The target was a bacterial transposase of the IS116/IS110/IS902 family.

Target sequence: MRAALYMGALAAARWNPVIHAFYQRLCAVGKAKKVALTACMRKLLTLLNAMIKSRSPWEHNVASPS

Starting antibody Fv, with its heavy chain (HC) and light chain (LC) each numbered sequentially: VH: QVQLQQSGPRLVRPSQTLSLTCAISGDSITKSYVEWSWIRQSPSRGLEWLGRTLYDSSWNNEYAVSVKSRITVNPDTSRNQFTLQLNSVTPEDTALYYCARSDLLGPGDAFDYWGQGTLVTVSS VL: QSALTQPASVSGSPGQSITISCTGTSSDVERMYGITWYQQHPDKAPKVLLYYVSLRASGVSSRFSGSKSGNTASLTISGLQAEDQADYHCSSLYNGRYVVFGGGTKLTVL

Folding the sequences together gives this model.
Amino acid sequence: MRAALYMGALAAARWNPVIHAFYQRLCAVGKAKKVALTACMRKLLTLLNAMIKSRSPWEHNVASPS
Amino acid sequence: QVQLQQSGPRLVRPSQTLSLTCAISGDSITKSYVEWSWIRQSPSRGLEWLGRTLYDSSWNNEYAVSVKSRITVNPDTSRNQFTLQLNSVTPEDTALYYCARSDLLGPGDAFDYWGQGTLVTVSS
Amino acid sequence: QSALTQPASVSGSPGQSITISCTGTSSDVERMYGITWYQQHPDKAPKVLLYYVSLRASGVSSRFSGSKSGNTASLTISGLQAEDQADYHCSSLYNGRYVVFGGGTKLTVL
């Protein structure tokens, strides 16, 4: 789970428009890359939990790169 | 539970400075990944984000282009509050002013807690 | 700054479905993935309905749904009820920094 989420965060920070914007925003305020990527993992977990609770899909047209 | 309590004058004369305060309870103004914003609402312009402050080792501010030359958002860590100062006001600045919180680590970039609103009239 | 365009008003009868649009400029296709929808009743602050186009906030009825096509996001309310009469706002980030709201839509339930 944790390793898969980390690899998902790496991919999302590059290819997912929402997570990429979030990552860049954190780097712009001075966060180190590792700190920003860890925050992306936390953001993804929060989104996953919100999707489960609401039983609604996260609308997104960017396919996972692999 | 997070609450935002607004205070400040409700009548301001043209050319003066509009100054409002937002006191925070149930959360810290220095909480990581949390932005503290001012938003106003008028019948002619709808909701309009004015600016925000964010703590990350230091204070980082961002302001809407339309007001950037006149606005300052000032955090006060000791009182756990933040203020809006809008200089050189005109009647076009008459609006209902809100403070609001957004948590960047939350499920969205939404404002999840709002102050009660302060109707500020700019009139001679 | 890039405007978000909403219709000024929409109306419907109880039980019907209605849709409220939120349109960015032609260059806004990726930005529209960040669309948030708010509901605002008279004399109240806005309340979040949807995050990121379609993700419902906690406690929000499944009658509220969202979608996106190109630079247009849509809020759909099915099974329209009297309490749905309110103002509806969309918002997103511009250049990753500036929060921009749409002009707002007044929904009237007839």

All the structures and binding effects described here were predicted by computation, not measured at the bench.

## Design 1: HC 106

The first substitution, HC Gly106Leu, replaced a CDR-H3 glycine that made a backbone hydrogen bond to target Lys43. Predicted affinity fell, so the starting antibody remained the baseline. Leucine kept that bond, but HC Leu105 lost its packing against target Phe22, as did LC Leu55 against target Ala50. The hydrophobic bulk may have disturbed the wider fit.

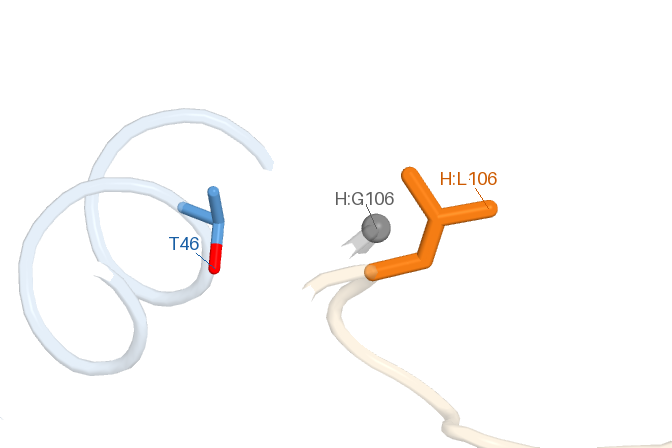
HC Gly106Leu beside target Thr46, with the old side chain gray, the new one orange and the target blue. Only one of the repeated predictions is pictured each time, with dashes for its possible hydrogen bonds; the text goes by what most predictions agree on, which may be fewer bonds.

## Design 2: LC 34

LC Gly34Leu changed a CDR-L1 glycine that had no lasting contact with the target. The modelled interaction got stronger, and this became the baseline. Leucine settled against target Val18 and Ala21, while HC Asn60 gained contact with target Val29. The added side chain probably filled vacant space over a nonpolar patch of helix.

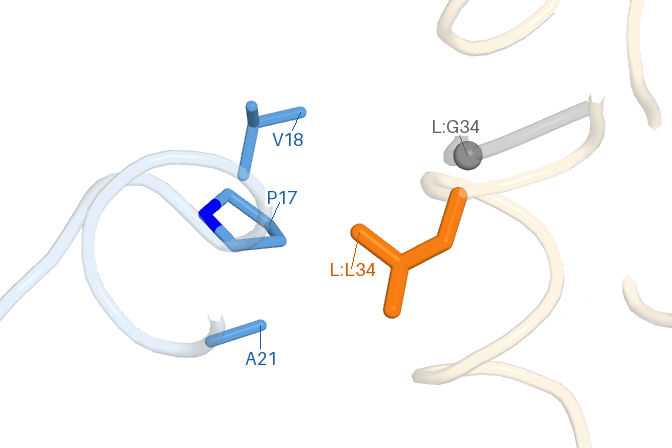
LC Gly34Leu with target Pro17, Val18 and Ala21.

## Design 3: HC 35, LC 33 and 93

HC Glu35Lys, LC Tyr33Leu and LC Leu93Tyr came together. The glutamate had formed a salt bridge with target Arg25, the leucine had rested against that same arginine, and the tyrosine had covered target Pro17.

Predicted affinity fell sharply, and the baseline stood. No reliable bound structure emerged. Placing lysine opposite arginine plausibly turned attraction into repulsion, though that substitution was not tested alone.

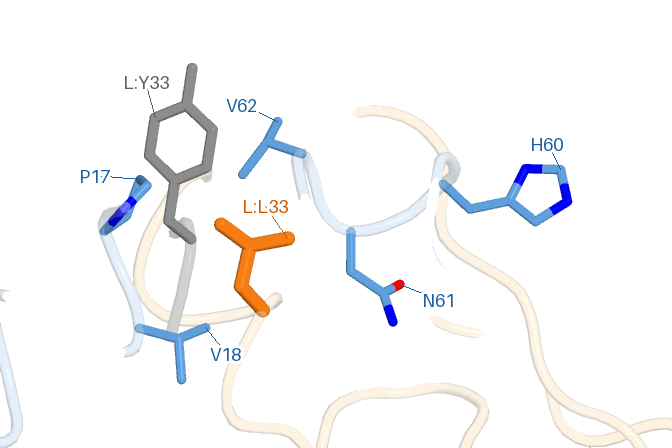
LC Tyr33Leu with target Pro17, Val18 and His60.

## Design 4: both CDR3 loops

Next came HC Leu105Asn, LC Leu93Tyr and LC Gly96Asp. HC Leu105 had packed against target Phe22 and Arg42, its backbone bonding to Thr46. LC Leu93 had contacted target Arg25, which LC Gly96 only grazed.

The set was predicted to destabilize the complex and was dropped. Tyrosine maintained contact with Arg25, but asparagine and aspartate made only glancing contacts. Losing the hydrophobic packing of HC Leu105 was a likely cost.

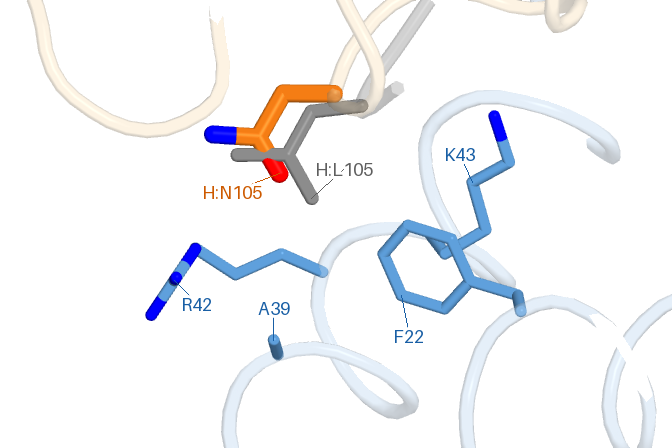
HC Leu105Asn with target Phe22, Ala39, Arg42 and Lys43.

## Design 5: the heavy loops and LC 55

This design combined HC Tyr33Val, HC Asn60Met, HC Gly106Asn and LC Leu55Ile. On the target, the tyrosine had contacted Leu26, Lys31 and Ala39, the asparagine Val29, the glycine Lys43, and the leucine Ala50 and Met51.

The modelled interaction weakened, leaving the baseline unchanged. The antibody shifted, and the backbone bond of HC Leu105 moved from target Thr46 to Lys43. Methionine held Val29 and the new asparagine met Thr46, but valine scarcely reached Leu26 and isoleucine kept only Met51. The lost packing probably contributed.

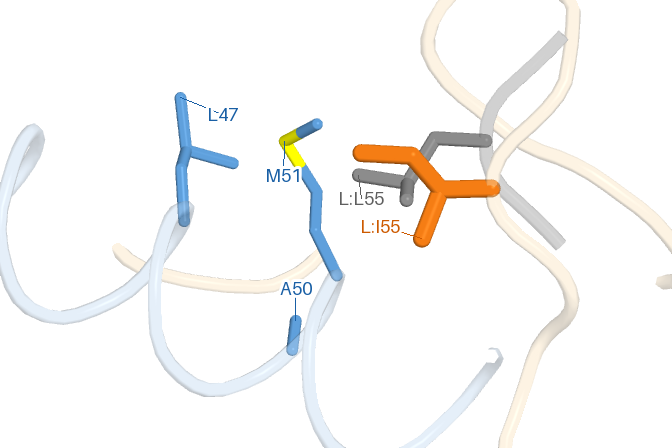
LC Leu55Ile with target Leu47, Ala50 and Met51.

## Design 6: opposite two lysines

HC Asp56Lys replaced the salt-bridge partner of target Lys31. With it came HC Gly106Arg, HC Gly108Leu and LC Tyr52Phe. HC Gly106 and LC Tyr52 had hydrogen-bonded to target Lys43, which HC Gly108 brushed, and the tyrosine had also packed against target Val18, Lys43 and Leu47.

The combination was predicted to destabilize the complex severely and was discarded. The antibody could not be placed with confidence. New positive charges facing lysines, and the missing tyrosine hydroxyl, were both plausible causes.

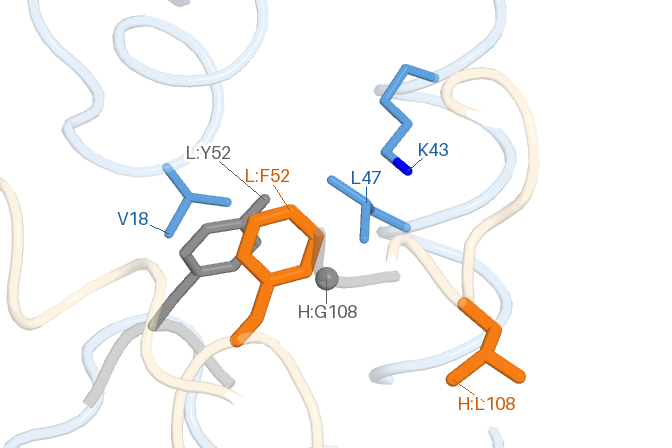
LC Tyr52Phe and HC Gly108Leu with target Val18, Lys43 and Leu47.

## Design 7: HC 105, LC 33 and 55

The substitutions were HC Leu105Asp, LC Tyr33Leu and LC Leu55Phe. HC Leu105 had engaged target Phe22, Arg42 and Thr46, LC Tyr33 had covered target Pro17, and LC Leu55 had lain against target Ala50 and Met51.

Predicted affinity fell steeply, and the baseline held. Both LC replacements retained their partners, with phenylalanine adding target Asn61. Aspartate formed a salt bridge with Arg42 but gave up the leucine's packing and backbone bond, which suggested that a charge pair was a poor exchange here.

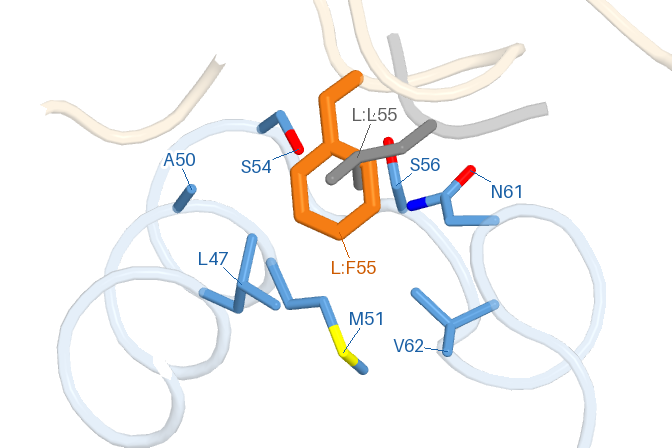
LC Leu55Phe among target residues including Ala50, Met51 and Asn61.

## Design 8: LC 97

LC Arg97Thr replaced a CDR-L3 arginine with no consistent target partner. Predicted affinity was essentially unchanged, and the baseline was kept. Threonine only skimmed target Arg25, so neither side chain seemed to contribute much.

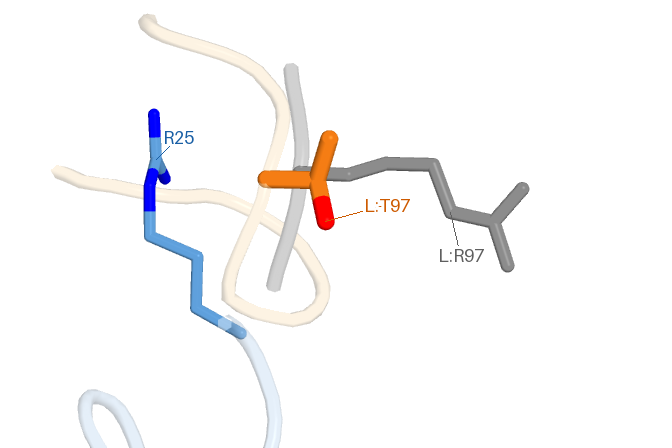
LC Arg97Thr with target Arg25.

## Design 9: HC 60 and 106, LC 30

HC Asn60His, HC Gly106Asp and LC Glu30Asp followed. The asparagine had touched target Val29, the glycine backbone had bonded to target Lys43, and the glutamate had lacked a steady partner.

Predicted affinity rose, and all three entered the baseline. Histidine stayed on Val29, HC Asp106 packed against target Thr46, and LC Asp30 grazed target Pro17. HC Tyr33 gained target Phe22, while HC Leu105 packed against Lys43 and moved its backbone bond there from Thr46. Aspartate may have suited this basic neighborhood better than leucine, asparagine or arginine had, but its contribution was not isolated.

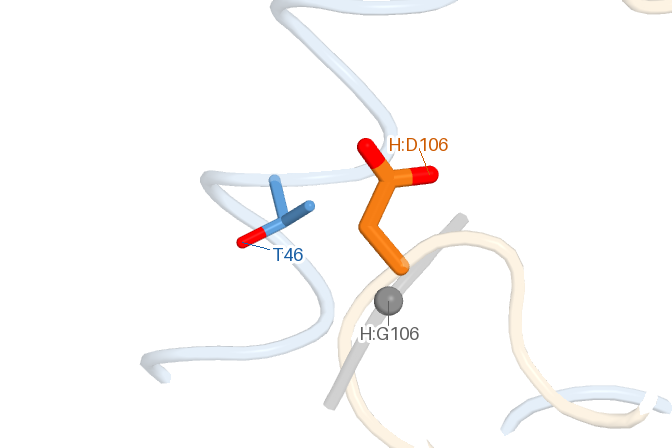
HC Gly106Asp with target Thr46.

## Design 10: acidic side chains

This design introduced HC His60Glu, HC Leu104Asp, LC Ser54Asp and LC Arg97Asp. The histidine had contacted target Val29, and the leucine had packed against target Phe22 and Arg25, with a backbone bond to Lys43. The serine and arginine had lightly touched target Ser54 and Arg25, respectively.

The modelled interaction became far weaker, and nothing was retained. Without a dependable structure, contacts could not explain why. The cost of stripping water from several new carboxylates was one possibility.

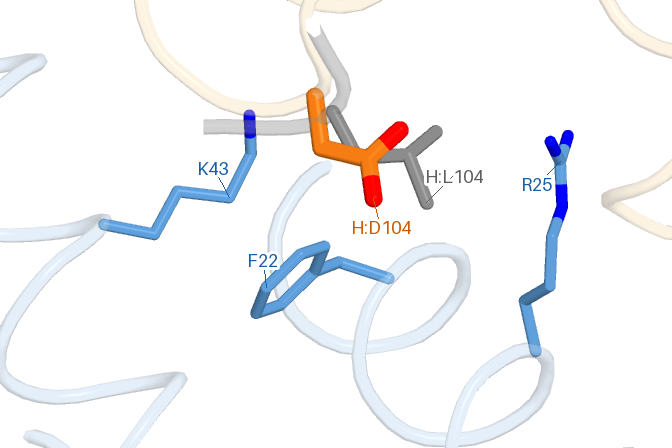
HC Leu104Asp, laid onto the earlier design's pose, with target Phe22, Arg25 and Lys43.

## Design 11: HC 107 and the light loops

HC Pro107Lys and LC Ile35Val changed residues without steady target contacts. Alongside them, LC Arg56Tyr replaced an arginine hydrogen-bonded to target Ser54, and LC Arg97Thr replaced one that brushed target Arg25.

Together they were predicted to stabilize the complex, and all four joined the baseline. Tyrosine kept a backbone bond to target Ser54 and packed against it and target His60, while the other three still made little or no contact. HC Asp106 left target Thr46 and took over the backbone bond to target Lys43 from HC Leu105. The aromatic packing was a plausible but unproven explanation, and LC Arg97Thr alone had earlier made little difference.

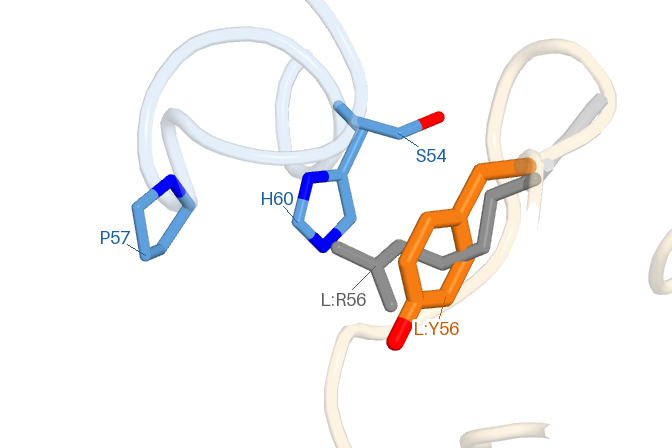
LC Arg56Tyr with target Ser54, Pro57 and His60.

## Design 12: LC 58

LC Ser58Ile altered a CDR-L2 serine that just reached target Ser64. The modelled interaction stayed about as strong, and the substitution was not adopted. Isoleucine found no lasting contact, as might be expected at the rim of an interface.

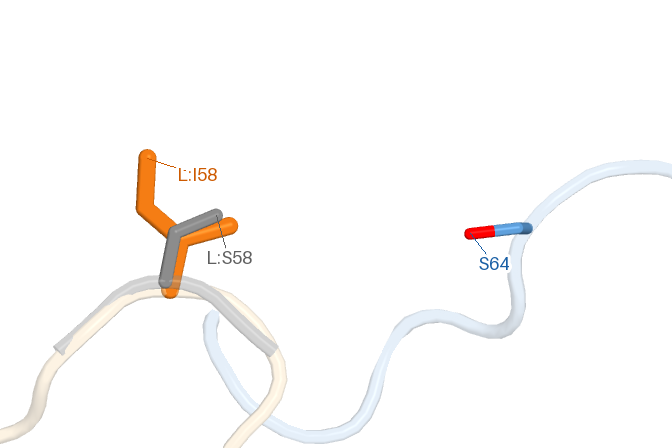
LC Ser58Ile with target Ser64.

## Design 13: HC 35, LC 34, 52 and 58

HC Glu35Leu was combined with LC Leu34Ile, LC Tyr52Phe and LC Ser58Asn. On the target, the glutamate had paired with Arg25, the leucine had packed against Val18, and the serine had grazed Ser64. The tyrosine had contacted Val18, Lys43 and Leu47, hydrogen-bonding to the lysine.

Predicted affinity fell a long way, so the baseline remained. The salt bridge vanished, isoleucine lost the Val18 packing, and asparagine had no steady partner. Phenylalanine preserved the ring contacts but lacked the hydrogen bond. Any of these losses could have mattered.

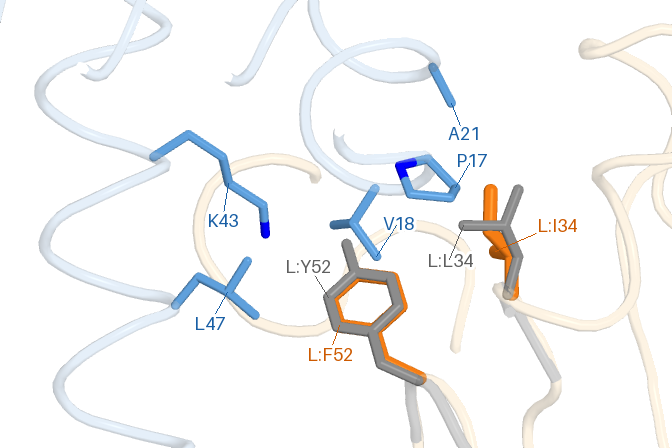
LC Tyr52Phe and LC Leu34Ile with target Pro17, Val18, Ala21, Lys43 and Leu47.

## Design 14: HC 33, LC 33 and 55

HC Tyr33Leu replaced a ring spanning target Phe22, Leu26, Lys31 and Ala39. It came with LC Tyr33Val, opposite target Pro17, and LC Leu55Thr, opposite target Ala50 and Met51.

The design was predicted to destabilize the complex and was set aside. Valine still met Pro17, but leucine reached only Phe22 and Leu26, and threonine merely brushed Ala50. LC Tyr56 lost its backbone bond to target Ser54, although HC Leu105 gained one to target Lys43. The smaller side chains probably covered too little surface.

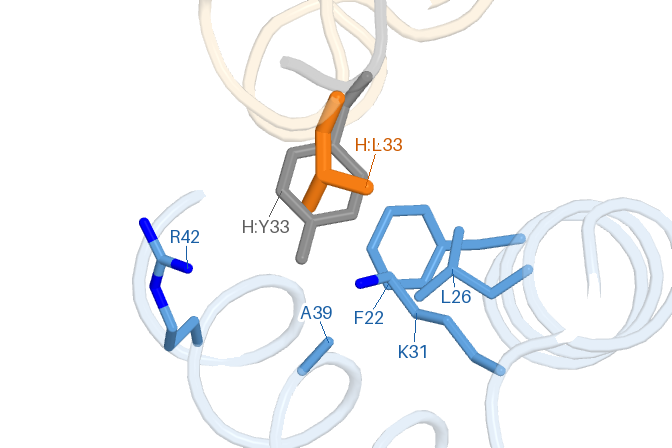
HC Tyr33Leu with target Phe22, Leu26, Lys31, Ala39 and Arg42.

## Design 15: HC 60 and 104, LC 96

HC His60Glu and HC Leu104Asp returned, now with LC Gly96Ala. The histidine had packed against target Val29 and bonded to its backbone. The leucine had contacted target Phe22 and Lys43, and the glycine backbone had bonded to target Arg25.

The modelled interaction got weaker, and the baseline stood. Aspartate kept the leucine's contacts and formed a salt bridge with Arg25, but HC Asp109 lost its own, so one charge pair apparently just replaced another. Glutamate hardly reached Val29, and HC Leu54 lost its packing there. Alanine traded the backbone bond for contact with target Gln24, while LC Leu93 regained Arg25.

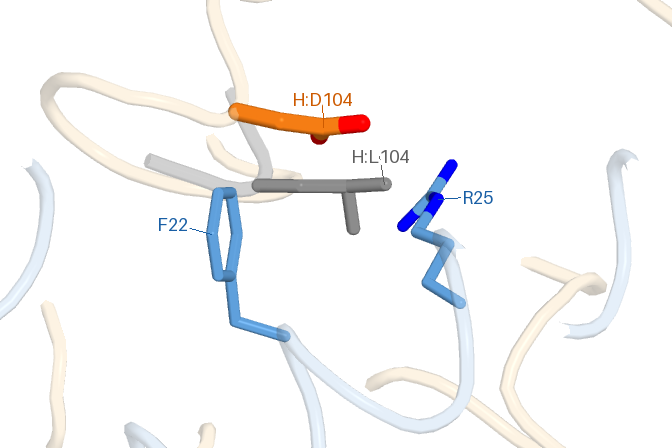
HC Leu104Asp with target Phe22 and Arg25.

## Design 16: LC 30

LC Asp30Arg reversed the charge of a CDR-L1 residue that lightly touched target Pro17. Predicted affinity hardly moved, and aspartate stayed in the baseline. Arginine made only glancing contacts with target Arg14, Trp15, Asn16, Pro17 and His20, suggesting that charge mattered little here.

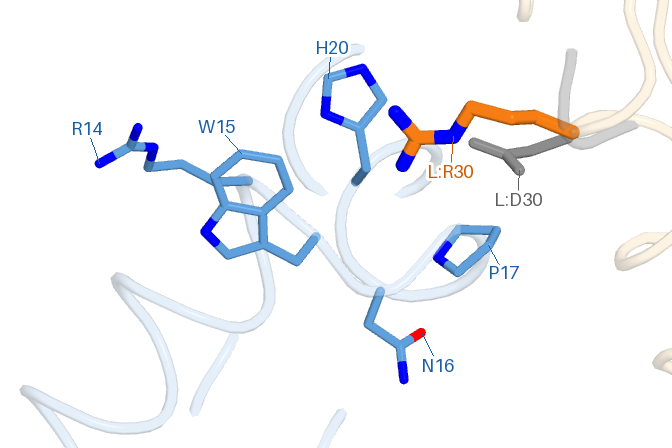
LC Asp30Arg with target Arg14, Trp15, Asn16, Pro17 and His20.

## Design 17: HC 60, 104 and 105, LC 97

This design carried HC His60Ile, HC Leu104Glu, HC Leu105Trp and LC Thr97Tyr. The histidine had held target Val29, and the threonine had grazed target Arg25. Both leucines had contacted target Phe22 and Lys43, with HC Leu105 also engaging Arg42 and Thr46.

The modelled interaction became much weaker, and the set was rejected. Glutamate bridged to Arg25 and Lys43, and tryptophan added target Ala39, but the hydrogen bonds to Val29 and Thr46 disappeared and the new tyrosine found no partner. HC Tyr33 lost target Lys31 and Ala39, and HC Leu54 lost Val29. Tryptophan may have crowded out its neighbors.

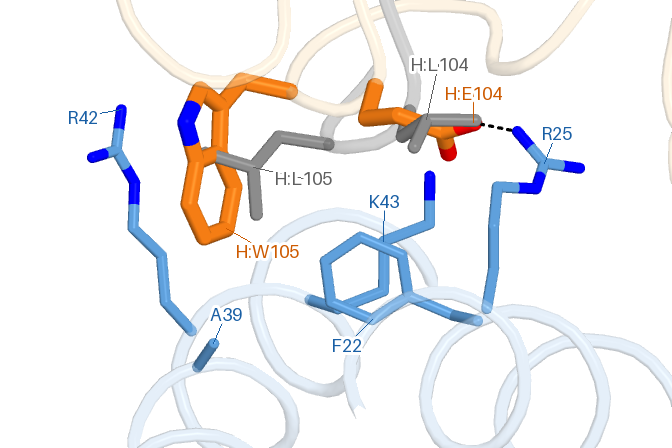
HC Leu105Trp and HC Leu104Glu with target Phe22, Arg25, Ala39, Arg42 and Lys43.

## What the predictions favored

Design 11 was the best overall, with a confidently modelled interface and predicted affinity far above that of the start. It carried HC Asn60His, Gly106Asp and Pro107Lys, together with LC Glu30Asp, Gly34Leu, Ile35Val, Arg56Tyr and Arg97Thr.

Final sequence: VH: QVQLQQSGPRLVRPSQTLSLTCAISGDSITKSYVEWSWIRQSPSRGLEWLGRTLYDSSWHNEYAVSVKSRITVNPDTSRNQFTLQLNSVTPEDTALYYCARSDLLDKGDAFDYWGQGTLVTVSS VL: QSALTQPASVSGSPGQSITISCTGTSSDVDRMYLVTWYQQHPDKAPKVLLYYVSLYASGVSSRFSGSKSGNTASLTISGLQAEDQADYHCSSLYNGTYVVFGGGTKLTVL

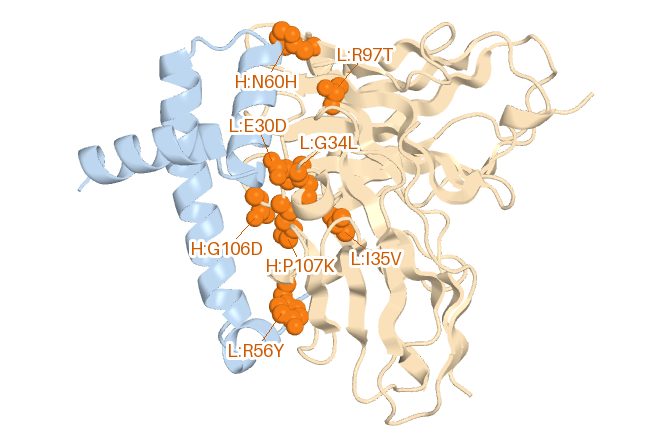
The whole final complex, with the target pale blue, the binder pale orange and side chains that differ from the start as orange spheres.

The predictions favored well-fitted hydrophobic cover for the target's helices: leucines at HC 104 and 105 against Phe22, at LC 34 against Val18, and at LC 55 against Ala50 and Met51. Only LC Leu34 showed its benefit in isolation, so the other preferences were inferred from combined substitutions. Tyrosine was favored at HC 33 for its broad reach, at LC 33 over target Pro17, at LC 52 for packing and a hydrogen bond to target Lys43, and at LC 56 against target Ser54 and His60.

Around that packing, the favored designs paired HC Glu35 and Asp109 with target Arg25, and HC Asp56 with target Lys31. Histidine suited HC 60 beside target Val29, and aspartate suited HC 106 beside target Lys43. The single substitutions at LC 30, 58 and 97 made little difference.

The predictions argued against positive charges facing the target's basic residues, bulky side chains at HC 106, and smaller replacements for the contacting tyrosines. They also disfavored every design that traded a CDR-H3 leucine for an acidic residue, even when a new salt bridge formed.